User: The target is a bacterial AAA domain-containing protein.

Target sequence: MRIISVCNQKGGCGKTTTVINVAAGLAKLGQRVLVVDLDSQCNATTGLGIDTSEIEKSVFELLVEPKKTNLEDVILETQYENLHIAPASIELSEFESRMAGEIGRENRLKKALLPLHSLYDFIILDTPPSLGLLSVNALNAANEVQIALQAHPFAFDGLNLLLETISLIKEELNPKLKITGLVVTMFDSRTKLSREIVDKVMNIELLSNCVFKTCIRQNVKLAEAVKARKSVLTYDPSCTGAEDYLSLSKEICLQNISQITPDVTANKNIETTVE

Starting minibinder: SRRRVSFADHAKSGARDTYEKVLAAIAAGVERLSDKLLDRIRRAFEAFERYGDQFDDEERAIVRFLREALRAS

In silico complex, binder last:
Amino acid sequence: MRIISVCNQKGGCGKTTTVINVAAGLAKLGQRVLVVDLDSQCNATTGLGIDTSEIEKSVFELLVEPKKTNLEDVILETQYENLHIAPASIELSEFESRMAGEIGRENRLKKALLPLHSLYDFIILDTPPSLGLLSVNALNAANEVQIALQAHPFAFDGLNLLLETISLIKEELNPKLKITGLVVTMFDSRTKLSREIVDKVMNIELLSNCVFKTCIRQNVKLAEAVKARKSVLTYDPSCTGAEDYLSLSKEICLQNISQITPDVTANKNIETTVE
Amino acid sequence: SRRRVSFADHAKSGARDTYEKVLAAIAAGVERLSDKLLDRIRRAFEAFERYGDQFDDEERAIVRFLREALRAS
Repeated sequence: MRIISVCNQKGGCGKTTTVINVAAGLAKLGQRVLVVDLDSQCNATTGLGIDTSEIEKSVFELLVEPKKTNLEDVILETQYENLHIAPASIELSEFESRMAGEIGRENRLKKALLPLHSLYDFIILDTPPSLGLLSVNALNAANEVQIALQAHPFAFDGLNLLLETISLIKEELNPKLKITGLVVTMFDSRTKLSREIVDKVMNIELLSNCVFKTCIRQNVKLAEAVKARKSVLTYDPSCTGAEDYLSLSKEICLQNISQITPDVTANKNIETTVE
Repeated sequence: SRRRVSFADHAKSGARDTYEKVLAAIAAGVERLSDKLLDRIRRAFEAFERYGDQFDDEERAIVRFLREALRAS
């Protein structure tokens, strides 16, 4: 079973769109997929067609009251075959304060997911953009990090902080954690900017071996699909966004993780390369 | 509507799907099952250990077939 934390270096960079459409793409390829929505904005939850008013138990109760919360009471089917969700709630914004002083508060998600090993091929974590206790829980529970990098003038801002955080979690909590993928999003091949960002990432030694061949092209249908509470794969299956996310899902499915083993211990080289 | 997941039903469905993949591999004449398929077989056993009391006779026969396929690899 692969547990993938999807991260971005900056908020609003297509992280949630990537979670929804990779999960739907993997499910379409016959994989058993669970999305865990850790973002109090609930965007992955609503984007997969779950009405927050229908949720009796969320990820919040699973993490805060694990002895009183059964996984089967939290996990919901989606409209997509092979795709389930552990939904977020707005109360996740209170998770860190509710857990203050609790021993083992960094392990709550890891422990909650242990029983699921036999039931899913992929667990996709929609990790909040903040680097707080929820992100620590996500990175501690995950086997893999996959980075959504927007093709933007400041694309590399915050990337060093993200990589430093991953390195710290790997060193202190989760020695098996690896960066296994980076996808460039909002890509426009007609711009020098998009090409330069891809070239820069390919020259970062720590990341070059895990940059996906697929880029996610800029497409208004991606935002429209989220507003329609659907994956783009069903909202507009013929658009470039659907083509790109299905191609990305195939790349992820075919990865041999034993061949993707570079450590994230050299953040200093990334700063030199970005400049 | 009821969108809740029964883990026992999900485990049964997983075993049936794994069975179909093994049959397809045999029909294609593959000499050795892939490591991914072998891992899925092992996980079907873990699910059966937890939910096997809810499997019917056909589903139990599927798990027995998967056990023989794993031993042969």

Model: All structures and binding effects described here are predicted by a model, not measured in a laboratory.

User: What does A8S/D39M do to the binder?

Model: It is predicted to be severely damaging. In the starting design, Ala8 in helix 1 only grazes target Glu72, and Asp39 in helix 2 grazes target Met1. The variant cannot be placed reliably, and such faint contacts do not explain why. The starting design remains the parent.

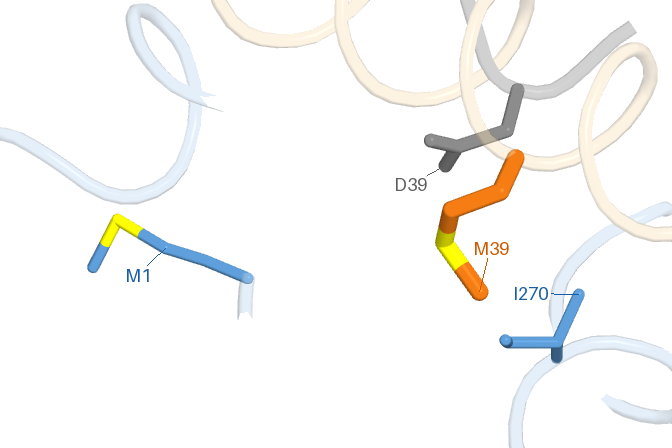
D39M near target Met1 and Ile270, with the old side chain gray, the new one orange and target residues blue. Each close-up shows one of several predicted models, with close polar atoms joined by dashes; a bond that most other predictions lack is treated as absent in the text.

User: What about F7N/E46F?

Model: This variant is far less likely to bind, by the model, which finds no dependable docking. The parent's Phe7, in helix 1, nestles against target Leu71, Glu72, Ile75, Leu116 and Leu119, while its Glu46, in helix 2, hydrogen-bonds to target His117. A small polar asparagine probably suits that mostly hydrophobic patch poorly, though either substitution could contribute.

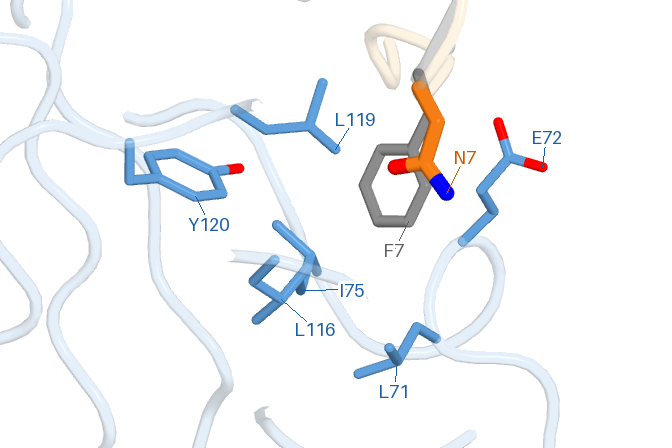
F7N overlaid on the parent's pose, among target Leu71, Ile75, Leu116 and Leu119.

User: And K36A/S73Q?

Model: The modelled interface improves, and this becomes the parent. In helix 2, Ala36 gives up the lysine's hydrogen bond to the backbone of target Cys253, and the binder's terminal residue 73 has no lasting contact in either form. Binder Arg43 and Glu46 also let go of target His117. These losses leave the gain unexplained.

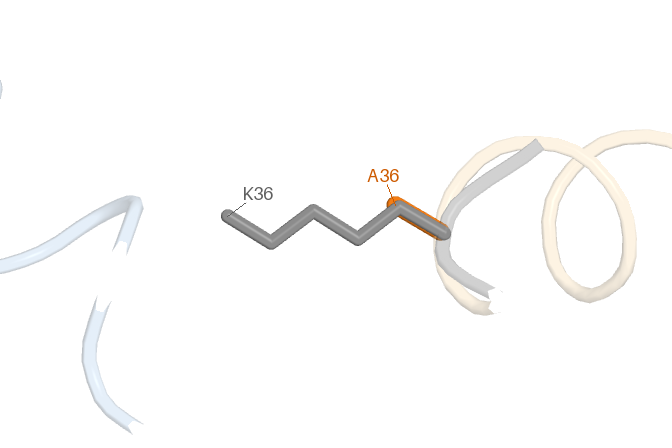
K36A, with the old binder overlaid on the new pose and no target residue near enough to draw.

User: How does R3K/F45D fare?

Model: It is predicted to be tolerated, without gain, so the parent stays. In the binder's opening loop, Lys3 keeps the arginine's backbone-to-backbone hydrogen bond with target Glu77, which needs no particular side chain, and also rests against that residue. Binder Val5 adds a backbone bond to target Ile75. Position 45, in helix 2, does not engage the target.

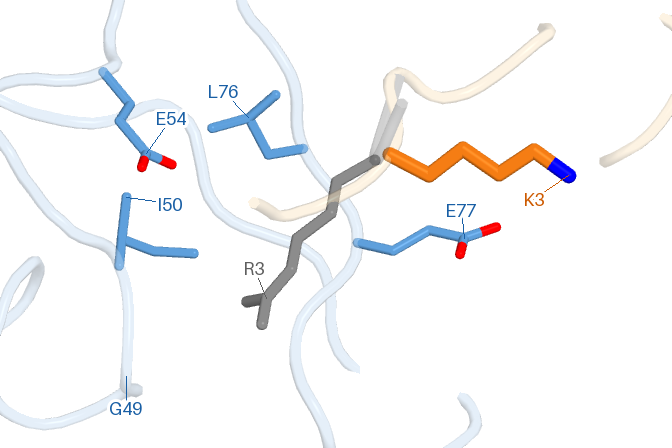
R3K beside target Ile50, Glu54, Leu76 and Glu77.

User: What happens with R50I/L70Y?

Model: The modelled interface holds about level, and the parent is kept. Arg50, in helix 2, lies against target Pro115 and bonds to its backbone, whereas Ile50 just brushes target Ser118. Position 70, in helix 3, stays off the interface. Binder Arg43 and Glu46 regain target His117, so the Pro115 contact seems either dispensable or compensated.

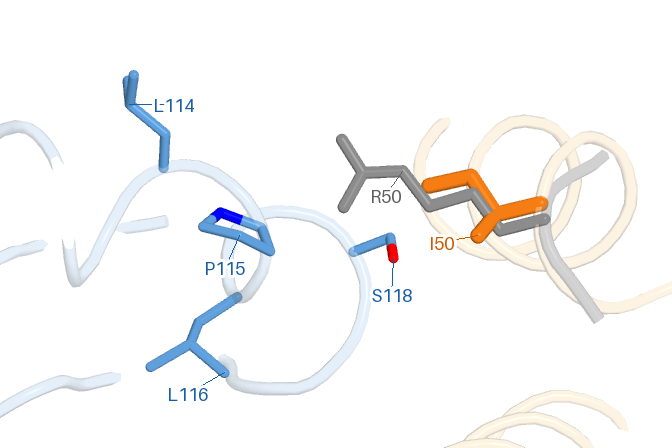
R50I near target Pro115 and Ser118.

User: What is the effect of R3N/D39Y?

Model: The modelled interface deteriorates sharply. Binder Asn3 preserves the backbone bond to target Glu77, and Tyr39 gains one to the backbone of target Met1, but binder Arg43 loses its salt bridge to target Asp121. A bulky ring one helical turn away may disturb Arg43. Both variants replacing Asp39 fare badly, although neither isolates it.

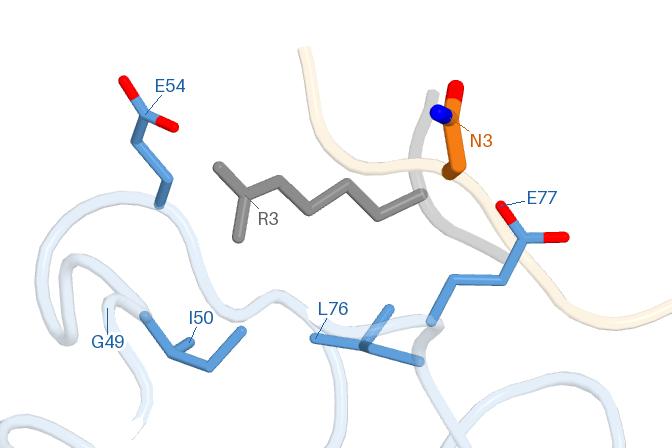
R3N beside target Ile50, Glu54, Leu76 and Glu77.

User: And R40P/R43G?

Model: By the model, binding is much less likely, with no trustworthy placement. In the parent, both helix 2 arginines form salt bridges with target Asp121, and Arg43 also touches target Ser118 and bonds to the backbone of target Tyr120. The variant removes both charges, and proline and glycine tend to destabilize helices, so lost pairing and lost structure are both plausible causes.

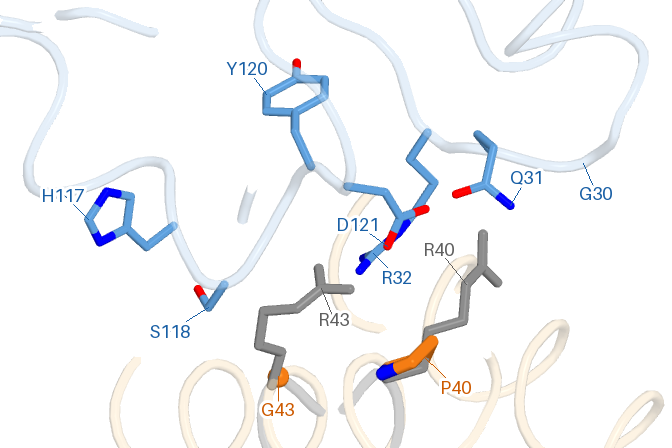
R40P/R43G overlaid on the parent's pose, near target Arg32, Ser118, Tyr120 and Asp121.

User: What does F48Y/R67H give?

Model: The pair is predicted to be tolerated, leaving the parent in place. Neither position 48 in helix 2 nor 67 in helix 3 holds a persistent target contact, before or after. Binder Arg43 and Glu46 again reach target His117, with no evident benefit.

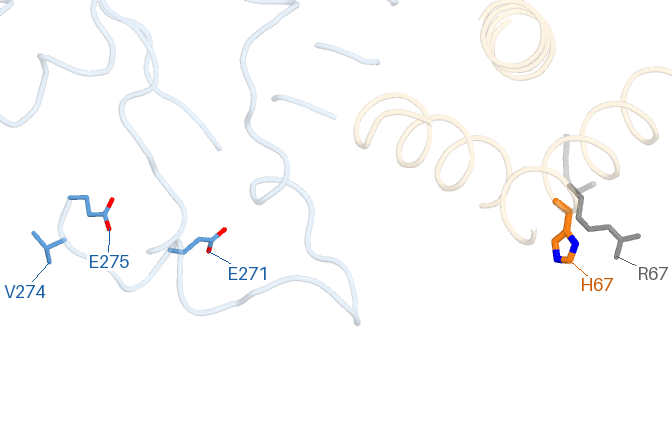
R67H with target Glu271, Val274 and Glu275.

User: How about R3Y/R40K/R43Q/F45Y?

Model: This combination is predicted to be highly damaging. Binder Tyr3 retains the backbone bond to target Glu77, Lys40 still pairs with target Asp121, and Tyr45 stays uninvolved. Neutral, shorter Gln43, however, loses the salt bridge to Asp121 and the bond to target Tyr120, and merely skims the surface. That makes R43Q the likeliest cause among the four.

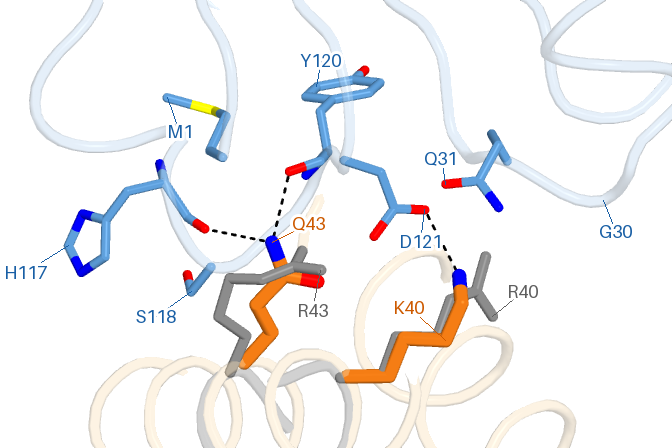
R40K/R43Q near target Met1, Ser118, Tyr120 and Asp121.

User: What comes of S6N/H10F?

Model: The variant is more likely to bind, by the model, and becomes the parent. In helix 1, His10 sits among target Arg32, His84, Leu119 and Tyr120, bonding to the Leu119 backbone. Phe10 keeps those neighbours and loses that bond, while its own backbone bonds to Arg32. Binder Arg43 also no longer lies close to the like-charged Arg32. Loop residue 6 only brushes target Glu72 either way, so a more hydrophobic ring at 10 is the probable, though not isolated, source of the gain.

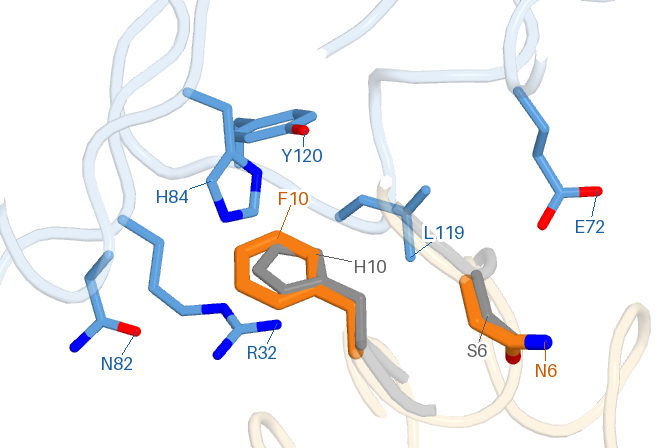
S6N/H10F with target Arg32, Glu72, His84, Leu119 and Tyr120.

User: And K21R/F45L?

Model: Binding is about equally likely, by the model, so the parent stands. In helix 1, Arg21 donates a hydrogen bond to the backbone of target Gly30, just as lysine does, and Leu45 stays out of the interface. New contacts elsewhere, including a salt bridge from binder Arg3 to target Glu77, bring no clear advantage.

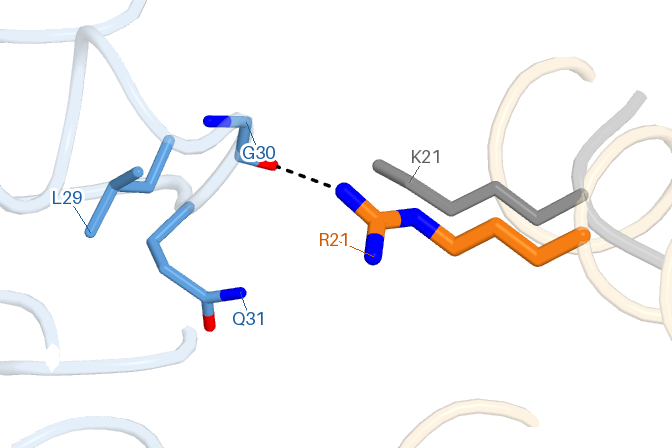
K21R beside target Leu29, Gly30 and Gln31.

User: What does F7V/A11T do?

Model: The modelled interface deteriorates greatly. Binder Val7 still meets target Glu72 and Leu119, but loses the phenylalanine's contacts with Leu71, Ile75 and Leu116 and its backbone bond to Glu72. Residue 11, also in helix 1, grazes target Arg32 and Leu119 in both forms, and binder Lys21 releases target Gly30. Valine is hydrophobic but apparently too short to cover this patch.

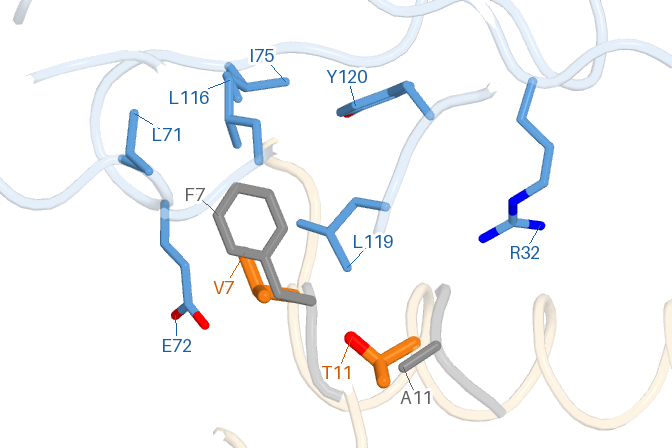
F7V/A11T among target Arg32, Leu71, Ile75, Leu116 and Leu119.

User: How does E46V/L70Y compare?

Model: It is predicted to be tolerated, but is not carried forward. Binder Val46 settles against target Ser118, which the glutamate hardly reaches, and Tyr70 again has no stable partner. Binder Lys21 loses its bond to target Gly30, and Arg50 its packing against target Pro115, at little net cost.

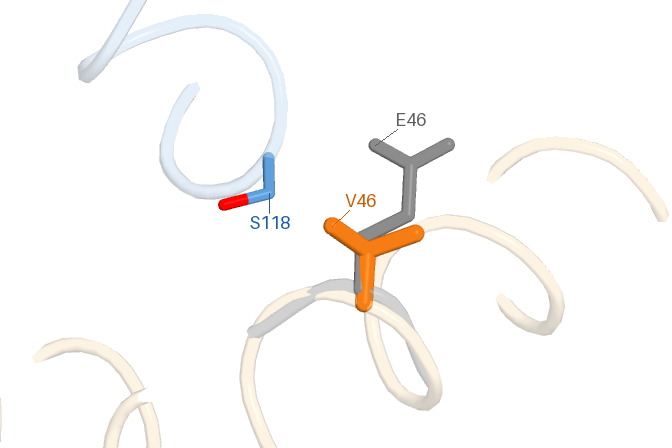
E46V beside target Ser118.

User: What about R3H/F10Q?

Model: This variant is less likely to bind, by the model. Binder His3 maintains the backbone bond to target Glu77. Gln10 touches target Leu119 and bonds to its backbone, but gives up the ring's packing against target Arg32, His84 and Tyr120. Binder Arg43 is again near Arg32, and Lys21 loses its bond. The pattern suggests that ring packing at 10 matters more than a hydrogen bond to Leu119.

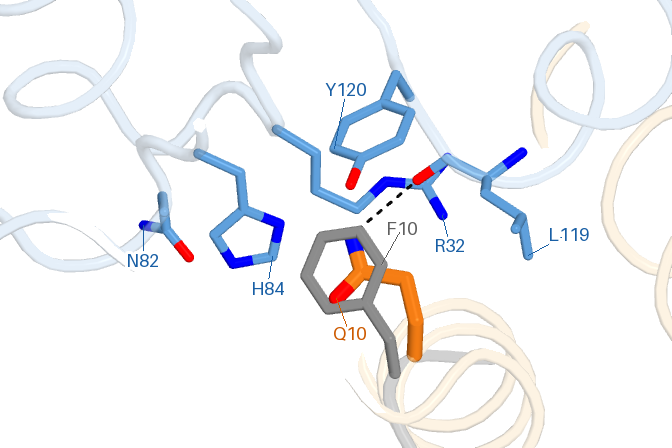
F10Q among target Arg32, His84, Leu119 and Tyr120.

User: And F45L/D56S?

Model: The modelled interface is about as good as before, and the parent is retained. Neither binder position 45 nor loop position 56 engages the target in either form. The bond from binder Lys21 to target Gly30 disappears, again suggesting that it counts for little.

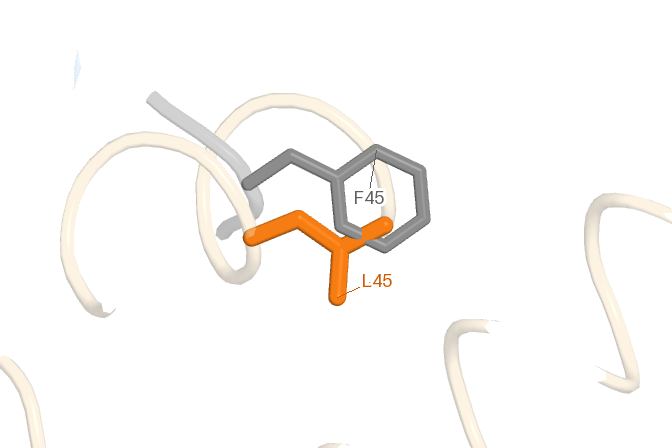
F45L, with no target residue near enough to draw.

User: What happens with K21R/D35P/E46V/V63I?

Model: The set is predicted to be advantageous and becomes the parent. Binder Arg21 keeps the bond to target Gly30, Val46 rests on target Ser118, and Arg43 gains packing against target Met1. Pro35 in helix 2 and Ile63 in helix 3, like their predecessors, make no sustained contact. Since K21R and E46V bring no gain in their earlier pairings, the benefit may come from their combination or from effects on the binder's own fold; the contacts cannot say which.

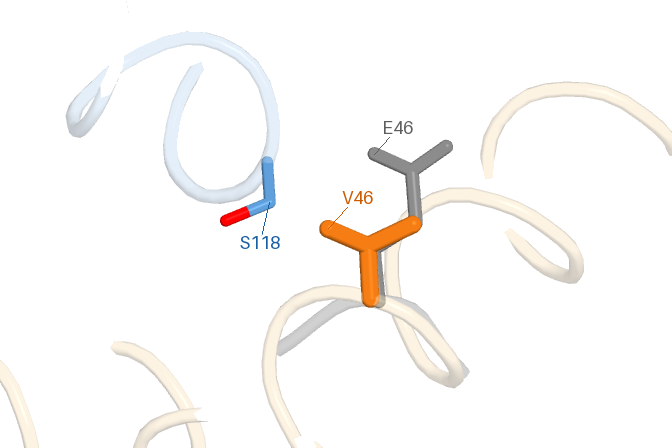
E46V next to target Ser118.

User: Which design is best overall, and what does this target want from a binder?

Model: The best carries S6N/H10F/K21R/D35P/K36A/E46V/V63I/S73Q. By the model, it is far more likely to bind than the starting design, and its interface is confidently predicted.

Its sequence is: SRRRVNFADFAKSGARDTYERVLAAIAAGVERLSPALLDRIRRAFVAFERYGDQFDDEERAIIRFLREALRAQ

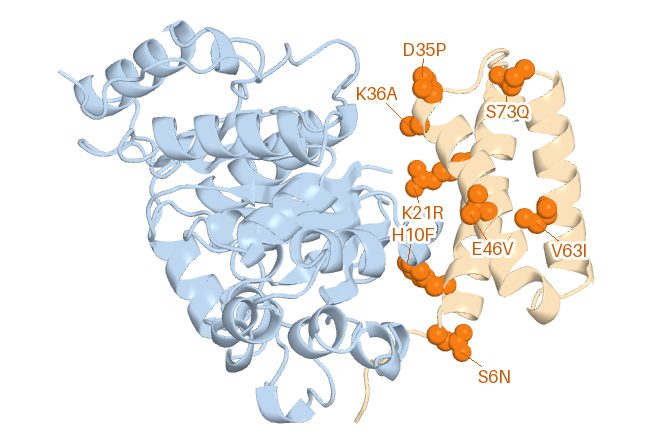
The whole final complex, with the target pale blue, the binder pale orange and side chains that differ from the start as orange spheres.

The predictions favor two aromatic anchors in binder helix 1. Phe7 covers target Leu71, Ile75, Leu116 and Leu119, and Phe10 lies among target Arg32, His84, Leu119 and Tyr120. In helix 2, they favor Arg43, whose long, positive side chain reaches target Asp121 and the Tyr120 backbone. Beside it, binder Arg40 also pairs with Asp121, and Asp39, which bonds to the backbone of target Met1 in the best design, appears worth keeping.

In the binder's opening loop, position 3 holds target Glu77 through its backbone with every side chain tried. Binder Arg4 pairs with target Asp73, and Val5 lies against target Ile75 and Leu76, though neither is tested by substitution. Binder positions 21, 45, 46 and 50 accept at least some changes.

The predictions argue against small or polar residues at 7, glutamine in place of the ring at 10, bulky replacements at 39, and neutral or helix-breaking residues at 40 and 43. Each of these lessons is inferred from variants carrying more than one substitution.